# Editing a nanobody against a CopG domain protein

The target was a ribbon-helix-helix CopG domain-containing protein from Actinomycetes.

Target sequence: MSSTERTSERPAVADRVNVALIAEAVEALGKLQERTGLKKVDLVNRALLVYEFVDAELRAGNQVVLRDPEGRDQLVKIFL

Starting nanobody, numbered sequentially along the chain: QVQLVESGGGLVQPGRSLRLSCAASGYTFGGAYLAWYRQAPGKQRELVASILGSFIETYADSVKGRFTISRDNGKNTVYLQMNSLKPEDTAVYYCNVDQTDYWGQGTQVTVSS

Computed backbone of the complex, before any changes:
């Protein structure tokens, strides 16, 4: 009898986390799903990678800047 | 219907401070993206500062270190504290919610030596 698990198609799951989301996070998740078409699990994984990157850069003394198409800058302050 | 009412503008000397307020009705802020824009005569409306939830604030390079955006969801109000004002800050200031097309009449800020 073949295995119930197909290794070639299985996502690489290393851990599972149960979390309670605040209302603002639920709203953000909904907006992201609408814009991207991604599943919630994909969005959460991407969000953690983005969060870790930004956190590391800020602790290294770097700043986050948003530059619009006209070349105008917005300094981003993130309260981690 | 959404209504936005800006207040707190005035005529001040350079180096002084003003605190702008924007009260909203017909729209509950919650986790909304709130922003202050300004428009000087003959110029495009430009983003001055924005706030998302309690975690993220943005500031135009021309105002960083001088202006502070804040929100009070209990009063459904967003604020802009403007310190060390300069003549180039002269403009009509508008608040905006979630990048909608709803705009108030704005509040005039004039910085004149």
């Amino acid at each position: 009898m073949s295995s119930t698990e197909r290794t070639s198609e299985r996502p690489a799951v290393a851990d599972r986390v149960n979390v309670a989301l605040i209302a603002e996070a639920v709203e953000a998740l909904g907006k992201l799903q609408e814009r991207t078409g991604l599943k919630k699990v994909d969005l959460v994984n991407r969000a953690l990678l983005v969060y870790e990157f930004v956190d590391a850069e800020l602790r290294a003394g770097n700043q986050v800047v948003l530059r619009d198409p006209e070349g105008r800058d917005q300094l981003v302050k993130i309260f981690l | 219907q959404v209504q936005l009412v800006e207040s707190g503008g005035g005529l001040v000397q350079p180096g002084r401070s003003l605190r702008l307020s924007c009260a909203a009705s017909g729209y509950t802020f919650g986790g909304a993206y709130l922003a202050w824009y300004r428009q000087a005569p003959g110029k495009q409306r430009e983003l001055v500062a924005s706030i998302l939830g309690s975690f993220i604030e943005t500031y135009a390079d021309s105002v960083k270190g001088r202006f502070t955006i804040s929100r009070d969801n209990g009063k459904n109000t967003v604020y802009l504290q403007m310190n060390s004002l300069k003549p180039e800050d002269t403009a009509v200031y508008y608040c905006n919610v979630d990048q909608t097309d709803y705009w108030g009449q704005g509040t005039q800020v004039t910085v004149s030596s």

All structures and binding outcomes here came from computation, and none was measured.

## Step 1: F55->L

Predicted affinity increased with F55->L in CDR2. Both residues made a backbone hydrogen bond with target F79, but leucine also packed against that residue, and binder S54 gained a hydrogen bond to target E24. The smaller, more flexible side chain probably fitted better beside the target's ring. This design became the baseline.

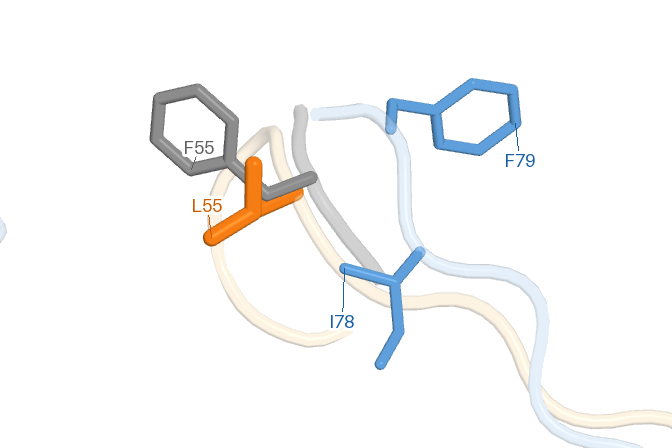
F55->L beside target I78 and F79, with the old side chain in gray, the new one in orange and target residues in blue. In every panel, a dashed line is a polar contact in that particular model; a bond that most other predictions lack is treated as absent in the text.

## Step 2: L55->I

L55->I was predicted to be tolerated, with no clear gain. Isoleucine kept both the backbone bond and the packing with target F79, suggesting that either branching pattern suited this hydrophobic spot. The baseline kept leucine.

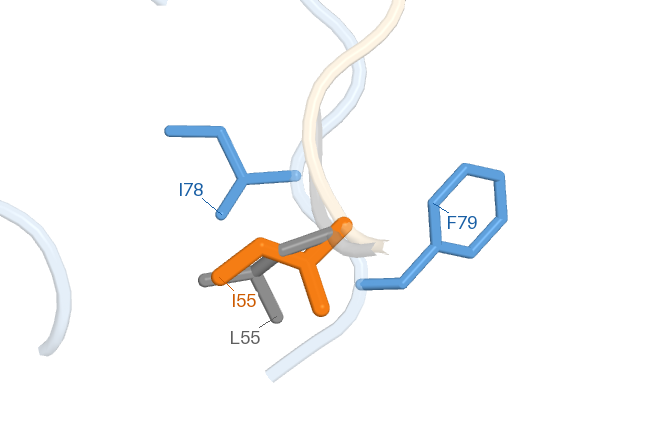
L55->I next to target I78 and F79.

## Step 3: E57->F and Y59->I

With E57->F and Y59->I in CDR2, the modelled interface deteriorated. Both positions kept their backbone bonds. Binder F57 added packing against target K77, while position 59 shifted its packing from target K77 to L75. Binder D61 gained a backbone bond with target D73, but binder L55 no longer rested against target F79. This step alone could not separate the edits, and neither was kept.

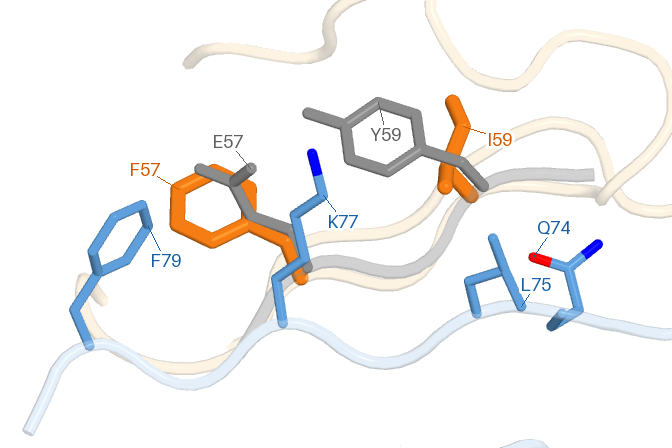
E57->F and Y59->I with target Q74, L75, K77 and F79.

## Step 4: I56->F and T58->N

The CDR2 pair I56->F and T58->N left the nanobody far less likely to bind, by the model. In the baseline, I56 lay against target I78, and T58 hydrogen-bonded to target Q74 and touched V76. The variant could not be placed reliably, so its contacts were unknown. Losing two beta-branched residues, which favor extended backbones, may have disturbed pairing with the target's strand. Both edits were dropped.

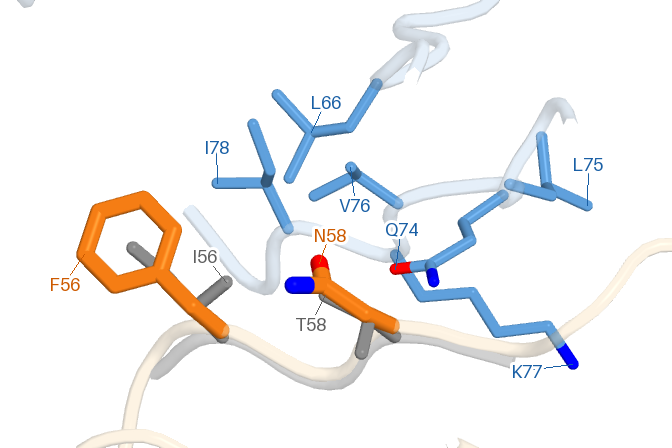
I56->F and T58->N with target L66 and Q74 through I78.

## Step 5: L55->V and T58->P

Predicted affinity decreased sharply after L55->V and T58->P, and no dependable complex emerged. Proline lacks both an amide hydrogen and threonine's hydroxyl, so it may have distorted the binder's strand and removed the bond to target Q74. Valine may also have been too short to reach target F79. The baseline stood.

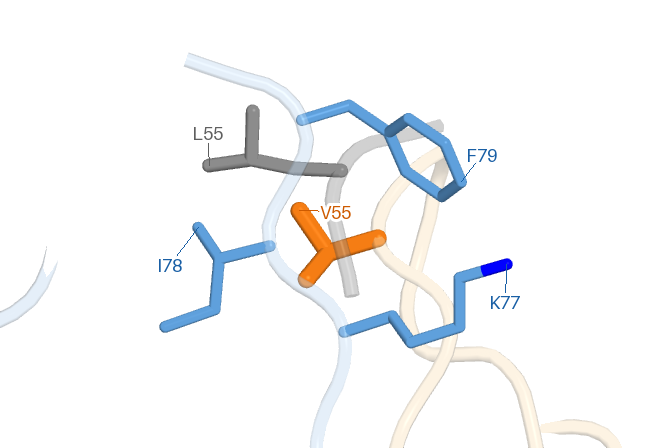
L55->V laid onto the earlier design's pose, near target K77, I78 and F79.

## Step 6: S54->N and E57->Y

Together, S54->N and E57->Y were predicted to be damaging. Binder S54 had hydrogen-bonded to target E24 through backbone and side chain, whereas N54 only grazed target F79. Binder Y57 preserved glutamate's contacts with target K77 and F79, and binder L55 picked up packing with target I78. Losing the hold on E24 seemed the likelier cause, and neither edit was carried forward.

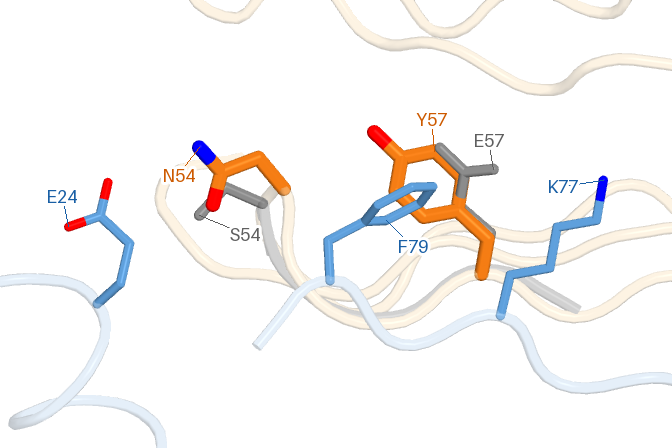
S54->N and E57->Y with target E24, K77 and F79.

## Step 7: L55->F and D98->F

The modelled interface deteriorated when the reversion L55->F was combined with D98->F in CDR3. Position 55 lost its packing with target F79, and F98 found no stable partner to replace aspartate's salt bridge with target K31. Hydrogen bonds from binder G31 to target E27 and from binder S54 to target E24 also disappeared. Step 1 suggested that the reversion explained at least part of the decline. Both edits were discarded.

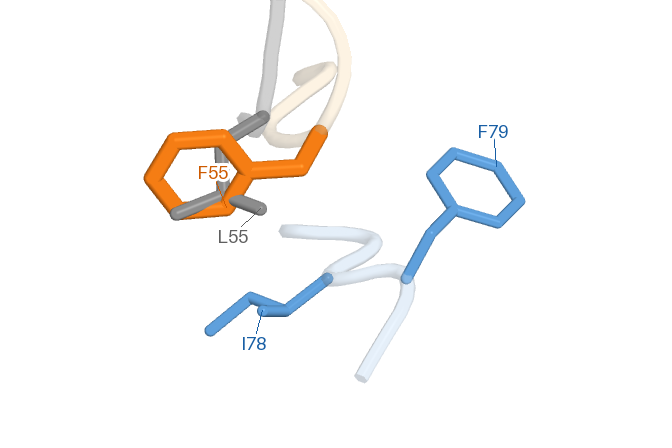
L55->F beside target I78 and F79.

## Step 8: Y59->I

Y59->I alone left predicted affinity about the same. Isoleucine kept the backbone bond with target L75 but lost the bond to Q74 and the packing with K77. Binder L55 lost its packing with target F79, while binder D61 gained a backbone bond with target D73, perhaps in compensation. This pointed to E57->F, alone or in combination, as the liability in step 3. The baseline retained tyrosine.

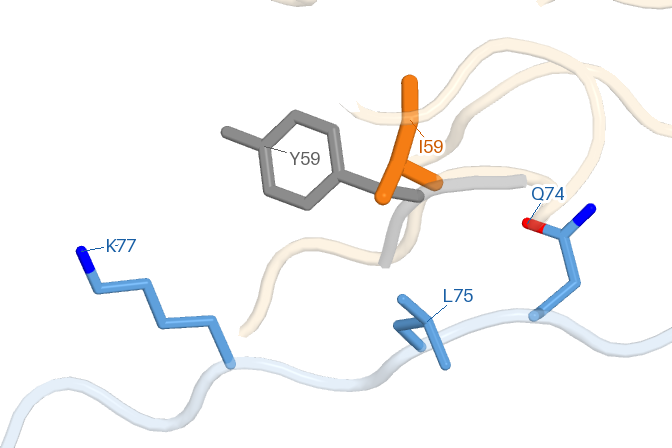
Y59->I with target Q74, L75 and K77.

## Step 9: G31->N and E57->W

By the model, G31->N in CDR1 with E57->W made binding far less likely. Binder G31 had made a backbone hydrogen bond to target E27, and binder E57 had paired with target K77 and leaned on F79. The variant gave no trustworthy arrangement to compare. Its decline echoed the earlier aromatic edits at position 57, although N31 could also have contributed. Neither edit was kept.

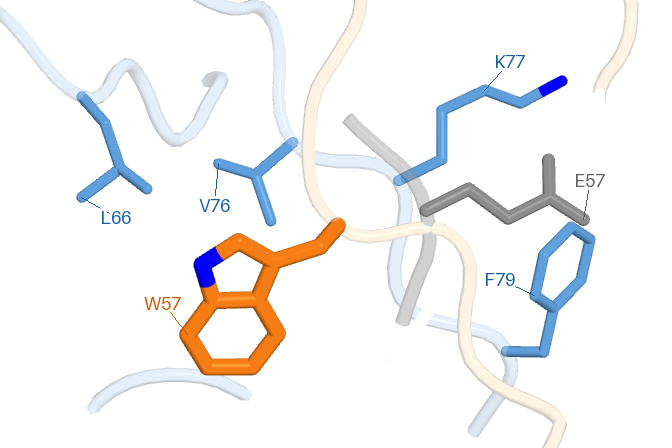
E57->W laid onto the earlier design's pose, with target L66, V76, K77 and F79.

## Step 10: G53->N and D98->E

The combination of G53->N and D98->E was predicted to be advantageous. In CDR2, asparagine packed against target E24, which glycine had hardly reached. However, E98 did not maintain the salt bridge with target K31. Binder G31 also lost its bond to target E27, and binder L55 and T58 lost packing with target F79 and V76, respectively. The contacts therefore explained the gain poorly. Both edits entered the baseline.

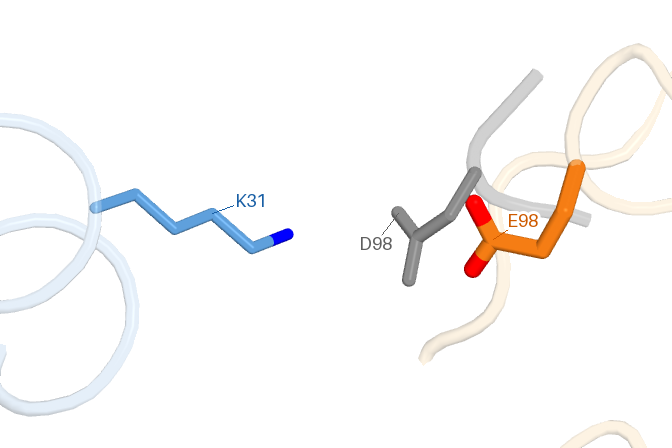
D98->E with target K31.

## Step 11: T58->V

Predicted affinity held roughly steady with T58->V. Replacing the hydroxyl with a methyl traded the hydrogen bond to target Q74 for packing against target L66, Q74 and V76. Binder framework residues L47 and A60 lost their backbone bonds to Q74, while binder G31 gained one to target K31. Hydrophobic contact apparently offset the polar losses, and threonine stayed in the baseline.

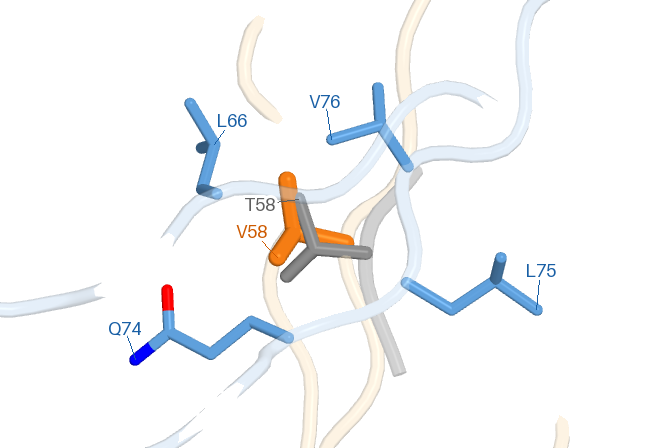
T58->V among target L66, Q74, L75 and V76.

## Step 12: S54->K and T58->L

S54->K with T58->L decreased predicted affinity. Lysine lay against target I22 and E24, but lost serine's hydrogen bonds and formed no salt bridge despite its complementary charge. Leucine touched target L66 and V76, while the bonds from binder positions 47, 58 and 60 to target Q74 vanished. Similar losses had been tolerated with valine, so lysine or leucine's extra bulk was the more plausible cause. The baseline was unchanged.

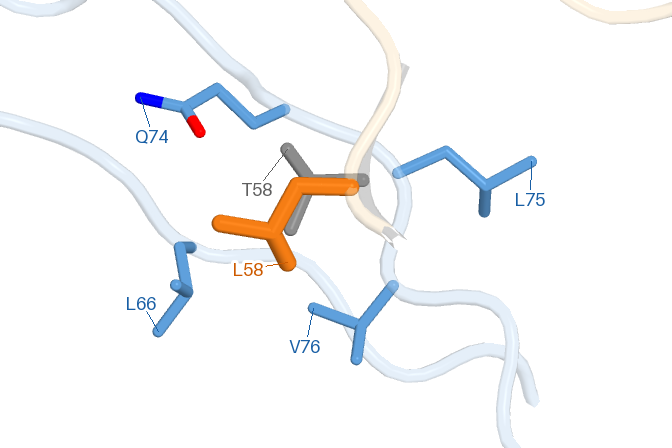
T58->L among target L66, Q74, L75 and V76.

## Step 13: N53->Q and S54->Q

After N53->Q and S54->Q, the nanobody was less likely to bind, by the model. Binder Q53 still packed against target E24, but Q54 gave up the hydrogen bonds to that residue and merely brushed target F79. Again, a longer side chain seemed unable to reproduce serine's geometry. Both edits were set aside.

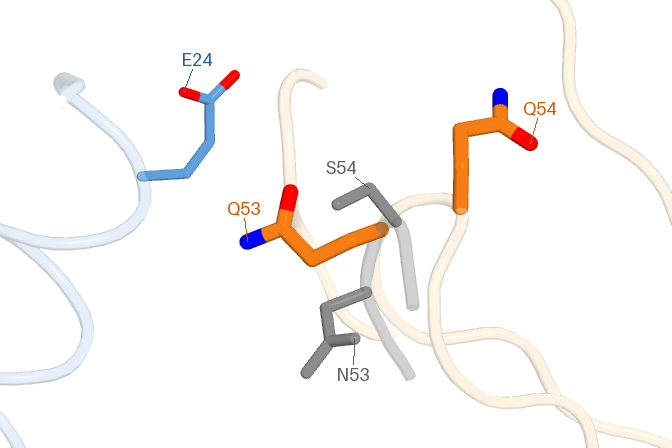
N53->Q and S54->Q with target E24.

## Step 14: G31->F and N53->S

The modelled interface improved with G31->F and N53->S. Binder G31 had no persistent contact in the baseline, whereas phenylalanine lay across the target's helical residues A23, E24 and E27. Binder S53 only skimmed E24, and binder L55 regained packing with target F79. The ring plausibly helped by covering alanine and the nonpolar stems of the glutamates, although its effect was not isolated. Both edits joined the baseline.

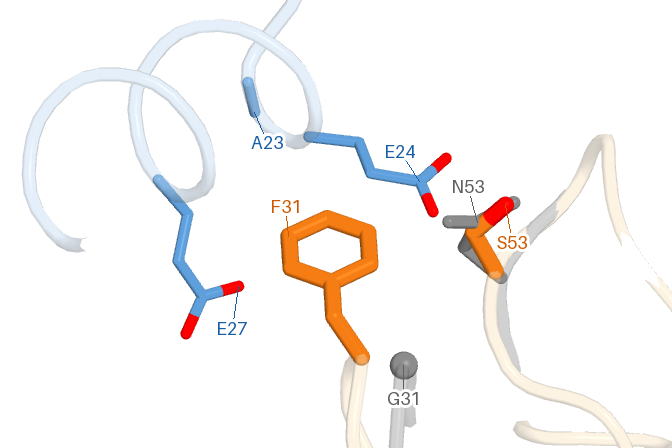
G31->F and N53->S with target A23, E24 and E27.

## Step 15: I56->L and Y59->R

I56->L and Y59->R were jointly predicted to be severely damaging. Leucine packed against target I78, where isoleucine had made only glancing contacts nearby. Arginine retained the backbone bond with target L75 but lost tyrosine's contacts with Q74 and K77. Those losses had been tolerated in step 8, so a positive charge near K77 or the change at position 56 may have mattered more. Neither edit was retained.

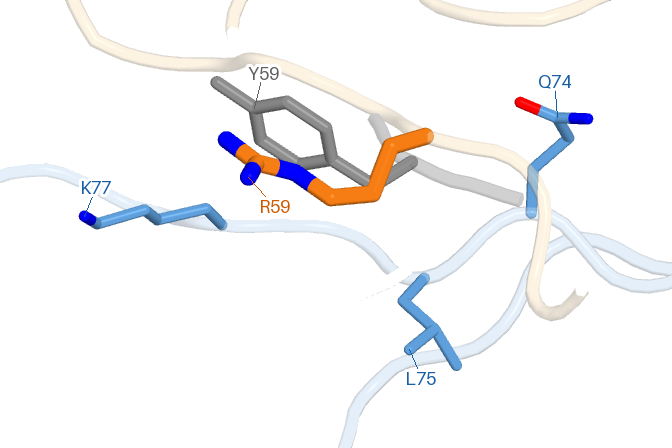
Y59->R with target Q74, L75 and K77.

## Step 16: L55->Y and Y59->L

A large decrease in predicted affinity followed L55->Y and Y59->L, and the binding geometry could not be determined reliably. The edits replaced side chains that had packed against target F79 and K77, respectively. Tyrosine at position 55 may have fitted poorly, as phenylalanine seemed to, but leucine at position 59 was never tested alone. The baseline stood.

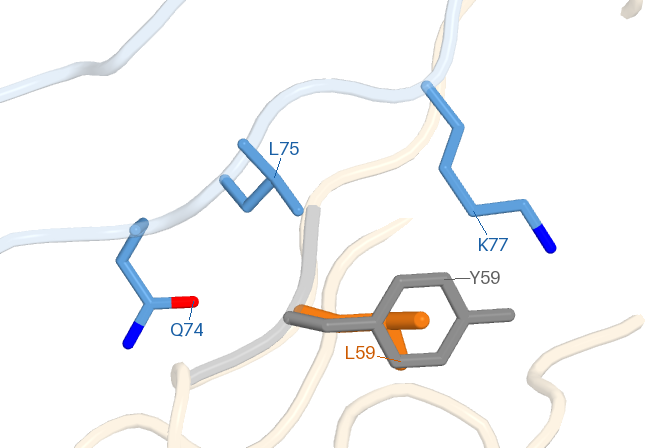
Y59->L with target Q74, L75 and K77.

## The design with G31->F, G53->S, F55->L and D98->E

The best design came from step 14. Its predicted affinity was far higher than the starting nanobody's, and its interface was modelled with moderate confidence.

Final sequence: QVQLVESGGGLVQPGRSLRLSCAASGYTFGFAYLAWYRQAPGKQRELVASILSSLIETYADSVKGRFTISRDNGKNTVYLQMNSLKPEDTAVYYCNVEQTDYWGQGTQVTVSS

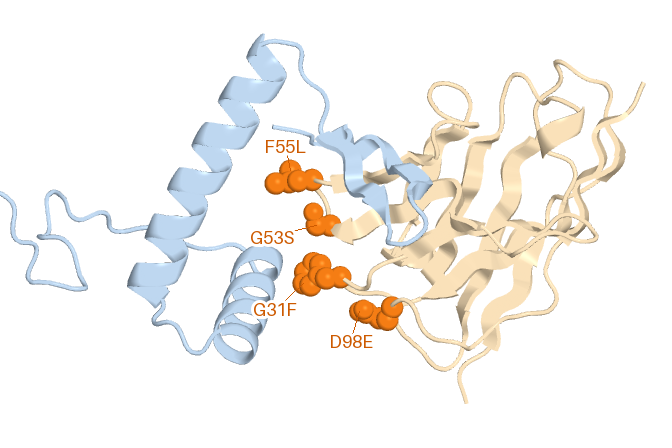
The whole final complex, with the target in pale blue, the binder in pale orange and side chains that differ from the start as orange spheres.

## What the predictions favored

The predictions favored a binder whose CDR2 ran alongside the target's strand, with binder positions 55, 57 and 59 making backbone bonds to target F79, K77 and L75. Binder framework residues L47 and A60 added bonds to target Q74, and binder K64 packed against target L75.

On the binder, position 55 suited leucine or isoleucine against target F79, and position 57 did best as glutamate. Position 58 accepted threonine or valine near target Q74, and position 59 accepted tyrosine or isoleucine. At the target's helix, the best design used a small hydroxyl side chain, S54, to bond with target E24, and an aromatic F31 to cover the adjoining surface. The salt bridge to target K31 appeared dispensable.

The predictions disfavored designs with aromatics at binder positions 55, 56 or 57, longer side chains at 54, proline, asparagine or leucine at 58, or arginine at 59. Apart from phenylalanine at 55, these cautions rested on paired edits, so each remained an inference.